The target, a putative adenylate kinase from Euryarchaeota, has the sequence: MMIALSGTPGTGKSSVADMLLQNGITVIRATETVDPYRLGADPDRDTDIIDDEQWAKEFRPIDGVVEGHLSHLLRADRIIILRCRPDILKERLERRGYSEDKVRENVEAELLDVILAEAVDIHGPEKIYEIDTTKDDMTSVTRKVLEVITGTATPASGTVDWLIACGDML

The starting binder is a nanobody (VHH), numbered sequentially rather than by an antibody scheme: QVQLVESGGGLVQPGGSLRLSCVDSRSILRRYIANWYRQAPGKERELVAALRRSGKTYYADSVKGRFTISRDNAKNTVYLQMRDLKPEDTAVYYCNLMRSSFDRSSPWGQGTQVTVSS

Modelled complex:
């Protein structure tokens, strides 16, 4: 069974992946698989440009978790989407030293449900497990992720609408 | 590769109306969040309106009540209906899809100029 762990940069995916590895769960970091699909860097966005369509098409299924902000594009069996309230996300990304433009793009993407919308379009809502990480520590978030991995969680999508809470941040 | 083409801009008097169009030749607009942005000379590009796949909309405070975003999936077109135009609305208007990835197929077009002047 392949499980995607996705979410906007800054929602806690990397920390959760570290904890899953410590619990003996097989984890692949999507960033470690994209080199053959790299098209170049975009200095205006401080990010690598990836042929995500070809990457997703050619990705061989594994028994484990694939972690990365593009992993919801894969043909996974369950799709976990980490969410974070945009004002908290902004602070996290600024502490990482992202440029103002990169922070704005990612905060706007989280406000407008970009990753969730892509995941629902590709997989349907029955495969989606949305987890709000705003108030939880990473141990609590990892426990919720383990419930998805073991099949004890119920699918949940559309449980968060940041435009109601934070739309003025646009 | 997605190609977005903006049109419908022009010169208009204050209080006038324009309808901007954004056409997607590859029929991908209905699957993503469609946005209108604008950029005035010497200013940063700003989000003006967004239409989520659910049909929910967002508008910047400066245009709320005057601008309406809509979609016609049969024509693969997103519209920005602009009413009660003001000189402050003068800008190049861009249509864009919001995506989780960035690549050379990014949907930024050349934009369409809107000029509001008496």
């Amino acid at each position: 069974m392949m499980i995607a762990l996705s979410g906007t940069p800054g929602t806690g995916k990397s920390s959760v992946a570290d904890m899953l590895l410590q619990n003996g769960i097989t984890v692949i970091r999507a960033t470690e698989t994209v080199d053959p699909y790299r098209l170049g860097a975009d200095p205006d966005r401080d990010t690598d440009i990836i042929d995500d369509e070809q990457w997703a098409k050619e990705f061989r299924p594994i028994d484990g978790v694939v972690e990365g902000h593009l992993s919801h594009l894969l043909r996974a069996d369950r799709i976990i989407i980490l969410r974070c309230r945009p004002d908290i996300l902004k602070e996290r990304l600024e502490r990482r030293g992202y440029s103002e433009d990169k922070v704005r793009e990612n905060v706007e993407a989280e406000l407008l449900d970009v990753i969730l919308a892509e995941a629902v379009d590709i997989h349907g809502p029955e495969k989606i497990y949305e987890i709000d990480t705003t108030k939880d520590d990473m141990t609590s978030v990892t426990r919720k992720v383990l419930e998805v991995i073991t099949g004890t969680a119920t699918p949940a999508s559309g449980t968060v609408d940041w435009l109601i809470a934070c739309g003025d941040m646009l | 590769q997605v190609q977005l083409v903006e049109s419908g801009g022009g010169l208009v008097q204050p209080g006038g109306s324009l309808r901007l169009s954004c056409v997607d030749s590859r029929s991908i607009l209905r699957r993503y969040i469609a946005n209108w942005y604008r950029q005035a000379p010497g200013k940063e590009r700003e989000l003006v309106a967004a239409l989520r796949r659910s049909g929910k909309t967002y508008y910047a405070d400066s245009v709320k009540g005057r601008f309406t975003i809509s979609r016609d999936n049969a024509k693969n077109t997103v519209y920005l209906q602009m009413r009660d135009l003001k000189p402050e609305d003068t800008a190049v208007y861009y249509c864009n899809l919001m995506r989780s990835s960035f690549d050379r197929s990014s949907p930024w077009g050349q934009g369409t100029q809107v000029t509001v002047s008496s």

The site centres on the target's helical residues L112, V114 and I115, bordered by acidic D52, E118 and D161. The binder's CDR3 reaches toward target R45, D52 and E118, while CDR2 lies over target L112, L163 and L170. All structures and all effects of sequence changes are computed, not measured. Each step is compared with the reference, the best design so far, and substitutions always refer to the binder.

The variant combining R99Y, S100D and R104P in CDR3 is predicted to interact far more weakly than the reference. It has no reliable pose. Binder R99 had paired with target D52, and S100 had hydrogen-bonded to target E118, which an aspartate could repel.

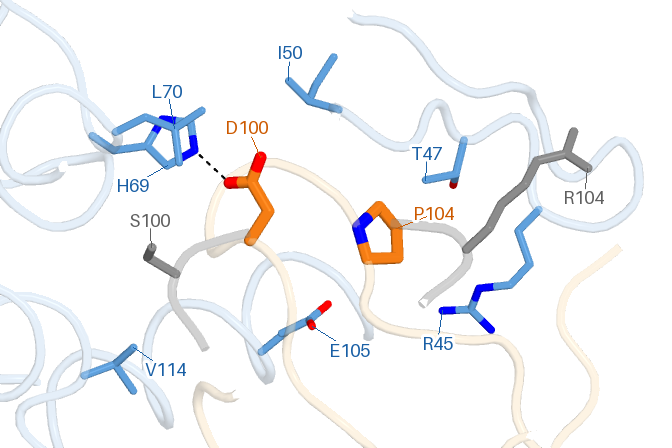
Close-up of S100D and R104P near target H69, E105 and V114, with old side chains gray, new ones orange and target residues blue. Dashes in these pictures mark polar contacts in a single prediction; the text counts only contacts that most of the models share.

After S101D and D103N, modelled binding stays about level. Asparagine removes a negative charge near target D52 and rests on target T47, but D101 puts another in place of the serine's hydrogen bond to D52. The effects may cancel.

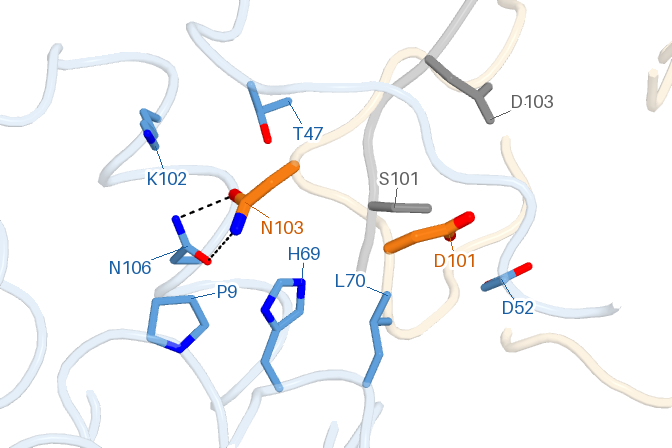
D103N and S101D near target T47 and D52, with the old binder overlaid on the new pose.

R52I with F102E is predicted to be better, and becomes the reference. In CDR2, isoleucine gives up salt bridges to target D113 and D161 but still packs against target L112, a suitably hydrophobic partner. E102 keeps contact with target T47 and makes a backbone hydrogen bond to target R45. The pose shifts, and binder K56 pairs with D113. Neither substitution can be credited alone.

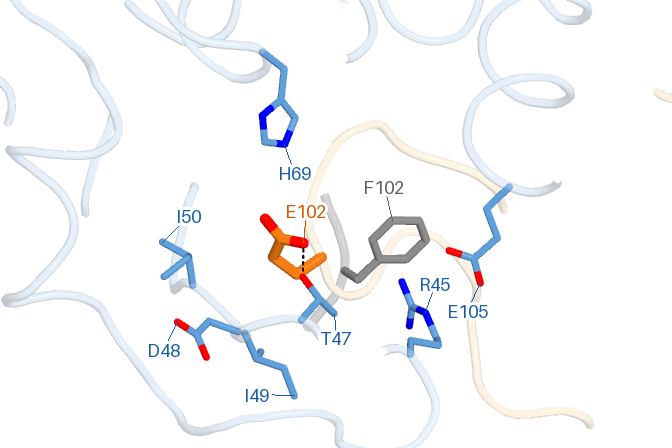
F102E near target R45, T47 and E105.

A binder carrying I33L, T57I and S101Y is expected to be weaker than the reference. In CDR1, leucine loses the isoleucine's contact with target V114, while I57 finds no lasting partner. Y101 leaves target D52 for a backbone hydrogen bond to target N106, and binder M98 slips off target L112. Poorer coverage of the hydrophobic patch may explain the decline.

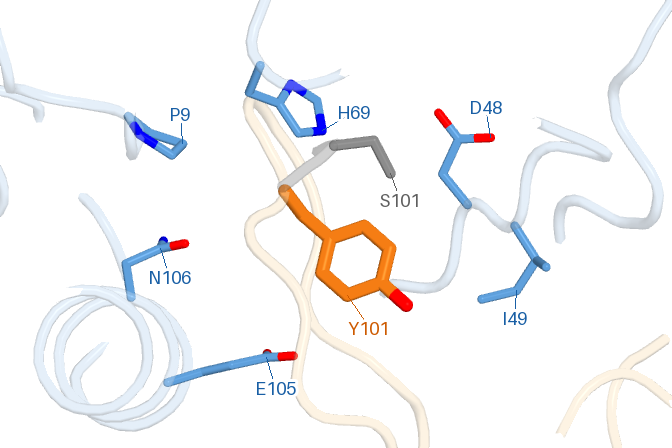
S101Y near target E105 and N106, with the old binder overlaid on the new pose.

R53S, S101Y and D103E together reduce predicted engagement. Serine forfeits the CDR2 salt bridge to target D113. In a shifted pose, Y101 again leaves target D52, now for target R45, K102 and E105, and E103 hydrogen-bonds to target I50 and H69. The new contacts apparently do not make up for those lost.

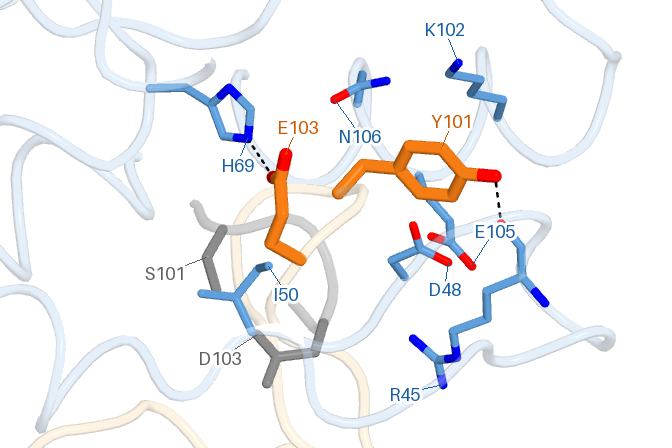
S101Y and D103E near target R45, I50 and H69, with the old binder overlaid on the new pose.

With I52Y and S101L, the computed interaction loses strength. Tyrosine keeps contact with target L112 and bonds to its backbone, but leucine moves from target D52 to E105, N106 and A109. The pose shifts and binder Y58 loses target L170. A bulky residue at 101 seems ill suited to the space beside D52.

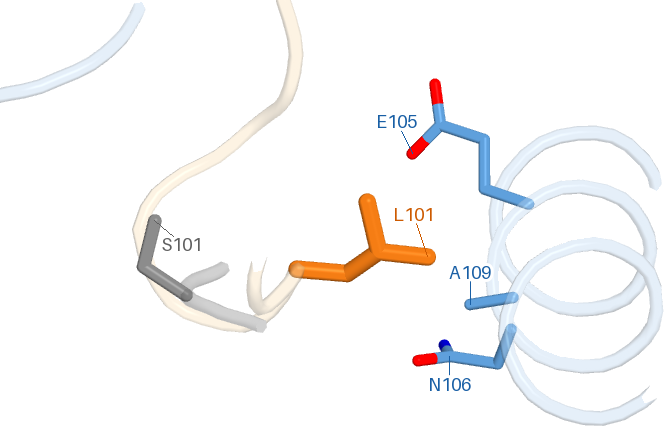
S101L near target E105, N106 and A109, with the old binder overlaid on the new pose.

Following I52L, Y58G and R99I, predicted binding falls sharply. The model cannot place this variant with confidence. Glycine removes the ring that covered target L163 and L170, and I99 cannot pair with target D52. The mild change at 52 cannot be judged separately.

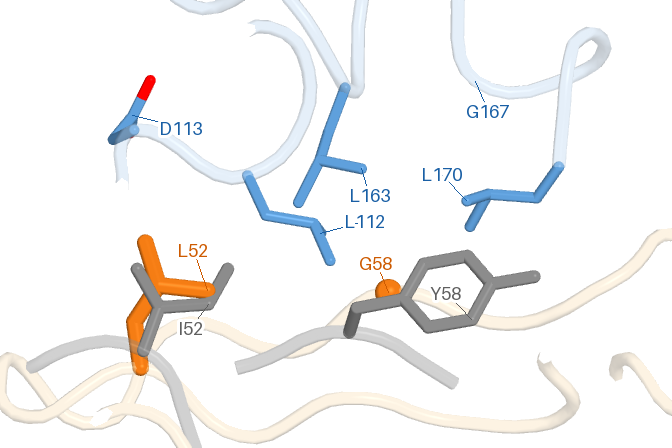
I52L and Y58G near target L112, L163 and L170.

For D103G with R104F, the prediction is an improvement, and both are carried forward. Glycine removes the charge that sat near target D52. Binder R104 had no stable partner, whereas phenylalanine settles among target P9, H69, N106, A109, V114 and I115, a largely nonpolar pocket suited to a ring. As the pose shifts, binder S101 and S105 gain backbone hydrogen bonds to target I50 and R45, respectively. Glycine's flexibility may help the ring enter, though the two act together here.

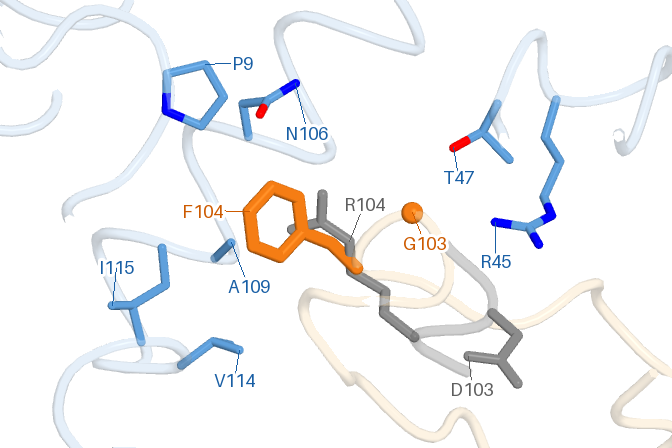
R104F and D103G near target P9, A109, V114 and I115.

The binder with I33V, R99S and S105G is predicted to be comparable to the reference, which is retained. Valine reaches target L112 as well as V114, and G105 keeps the backbone bond to target R45. Serine abandons the salt bridge to target D52, which therefore seems dispensable in this combination.

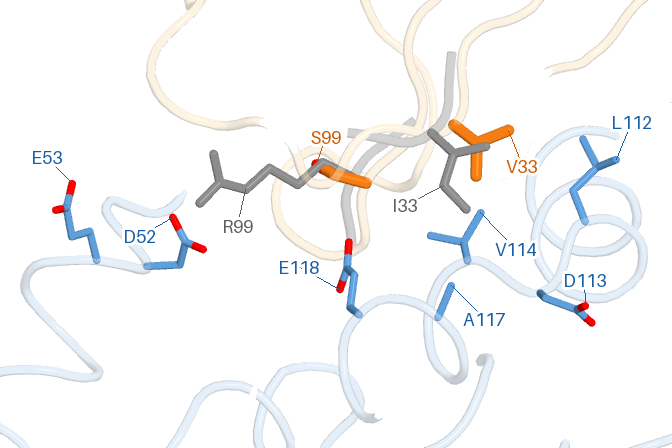
I33V and R99S near target D52, L112 and V114.

R53Y, R99G and S105G leave modelled engagement essentially unchanged. Tyrosine trades the salt bridge to target D113 for packing and a hydrogen bond at target D121, which binder Y32 also reaches. These gains may offset G99's loss of the pairing with target D52. G105 again preserves its backbone bond.

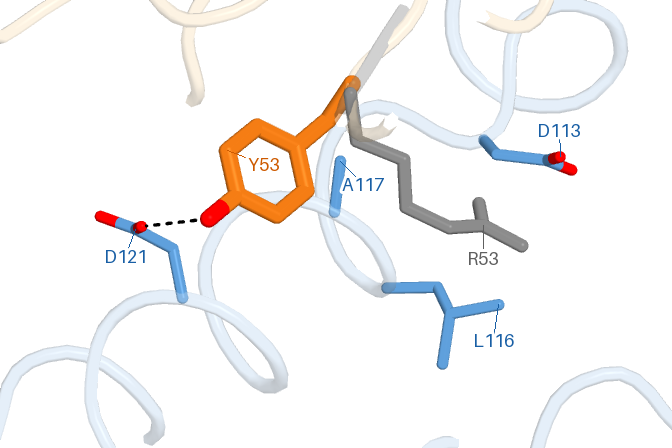
R53Y near target D113, A117 and D121.

The variant with G103Y and S106E loses much of the reference's predicted strength. Tyrosine contacts target A109, while glutamate, like the serine before it, only grazes target R45. Binder F104 loses target V114, and binder S101 and E102 lose their backbone bonds, suggesting that added bulk unseats CDR3.

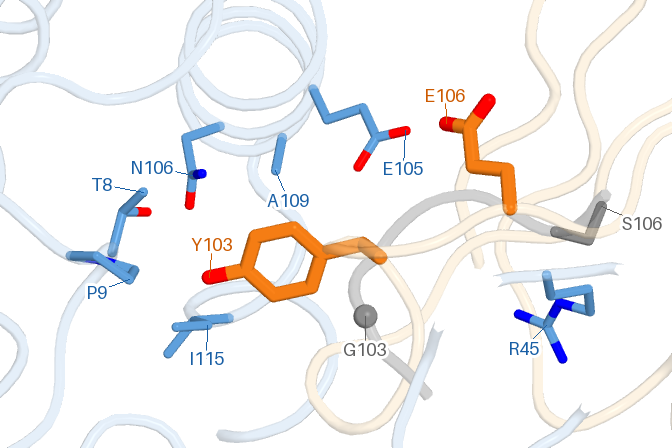
G103Y and S106E near target R45, E105 and A109.

After N35F, S101V and S106Y, computed binding drops steeply. No dependable pose emerges. Valine cannot supply the serine's side-chain hydrogen bond to target D52, and two large rings replace small residues at the margin of the interface, possibly crowding it.

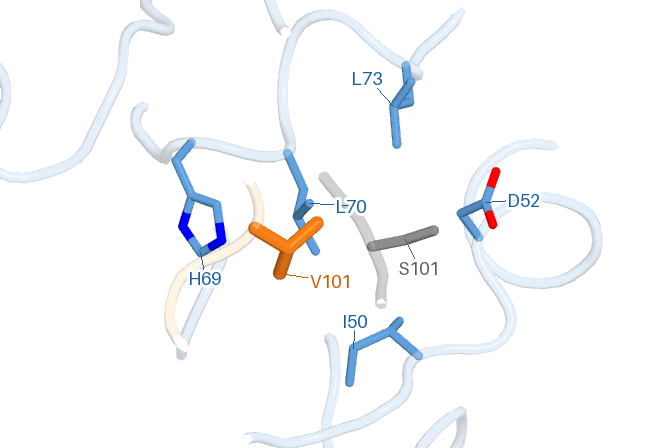
S101V near target I50 and D52, with the variant overlaid on the earlier design's pose.

R31K, I33V and S106G are together predicted to be better, giving a new reference. In CDR1, lysine moves the salt bridge from target D52 to E53, and valine again covers both target L112 and V114. G106 remains peripheral, while binder R53 gains contact with target E118. Since I33V also appeared in a neutral step, it cannot simply be given the credit.

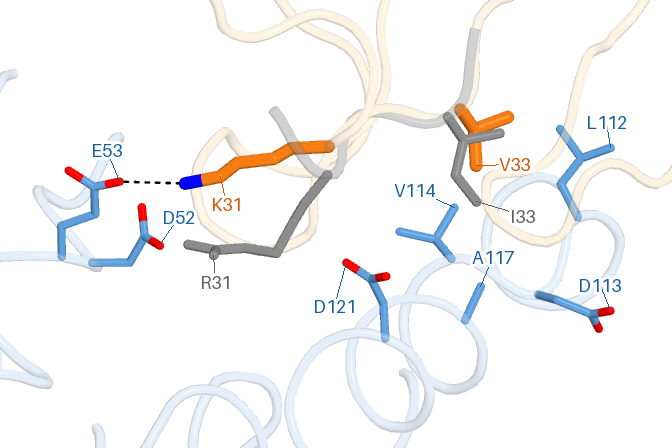
I33V and R31K near target D52, E53, L112 and V114.

A binder bearing K31H and I52A is expected to be far weaker. Histidine retains a hydrogen bond to target E53 but not the salt bridge. Alanine appears too short to reach target L112, and binder framework residue L47 loses that contact too, although binder Y58 picks it up.

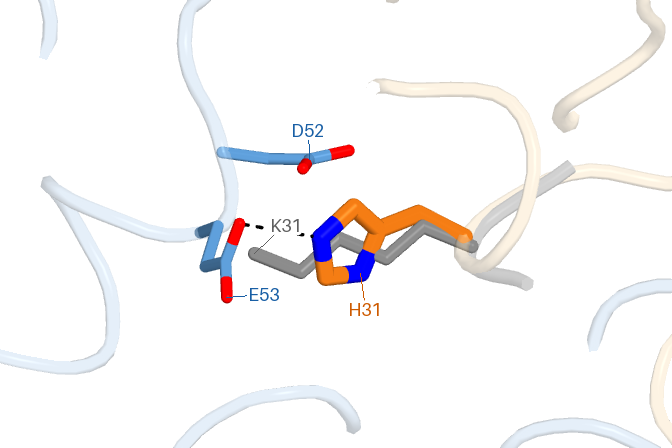
K31H near target D52 and E53, with the old binder overlaid on the new pose.

I52Q with S100A lowers predicted engagement. Glutamine replaces hydrophobic packing on target L112 with a hydrogen bond to its backbone. Alanine keeps the backbone bond to target E118 but lacks the hydroxyl that also bonded to it. Either loss could account for the result.

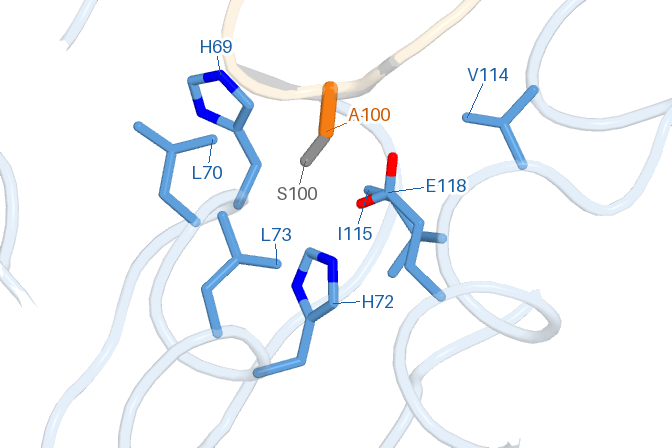
S100A near target V114, I115 and E118.

With S54G and R99F, the modelled interaction weakens greatly. Binder position 54 makes little contact before or after. Phenylalanine leaves target D52 for I49, the pose shifts, and binder V33 and L47 lose target L112 and L170, respectively. Because small residues at 99 were tolerated, hydrophobic bulk is a likelier problem than the missing charge.

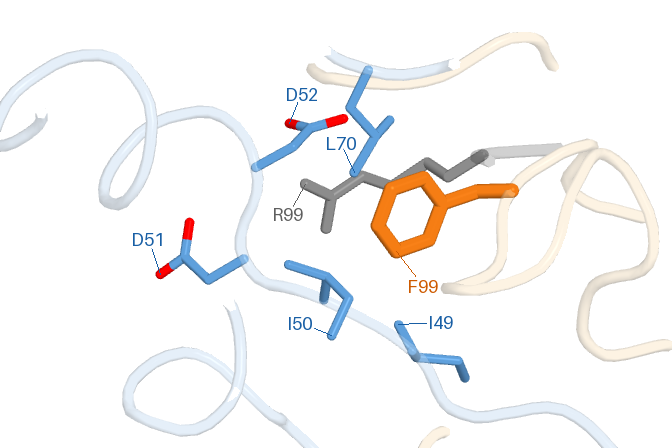
R99F near target I49 and D52, with the old binder overlaid on the new pose.

The best design overall carries R31K, I33V, R52I, F102E, D103G, R104F and S106G. It is predicted to bind far better than the start, with a confidently modelled interface: QVQLVESGGGLVQPGGSLRLSCVDSRSILRKYVANWYRQAPGKERELVAALIRSGKTYYADSVKGRFTISRDNAKNTVYLQMRDLKPEDTAVYYCNLMRSSEGFSGPWGQGTQVTVSS

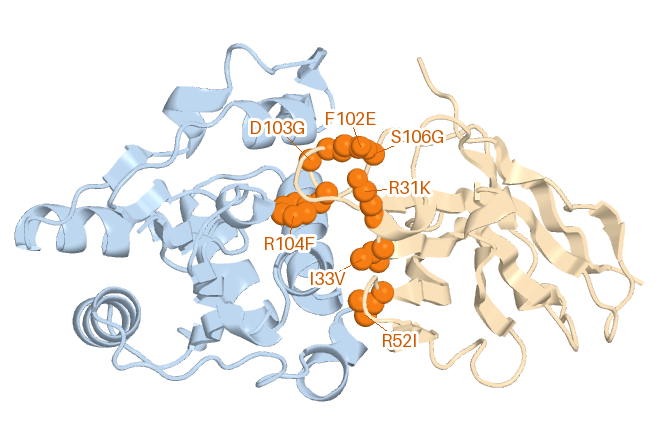
The final complex, with the target pale blue, the binder pale orange and side chains that differ from the start as orange spheres.

The predictions favor a binder that covers this target's hydrophobic centre and meets its acidic rim with polar or basic groups, although every position was varied alongside others. On the binder, F104 fills the pocket lined by target P9, A109, V114 and I115. Branched V33 and I52 cover target L112, supported by L47 and M98 on the same patch, while Y58 rests on target L163 and L170. Serines at 100 and 101 suit target E118 and D52, and lysine at 31 suits target E53. Position 53 accommodates arginine or tyrosine, and glycine suits 103 and 106.

The predictions disfavor variants with large hydrophobic residues at binder positions 99 or 101, bulky side chains at 103 or 106, or loss of the serine at 100 or the ring at 58. Alanine, glutamine, tyrosine and leucine at 52 likewise appear only in designs predicted to be weaker, so isoleucine is the preferred choice there.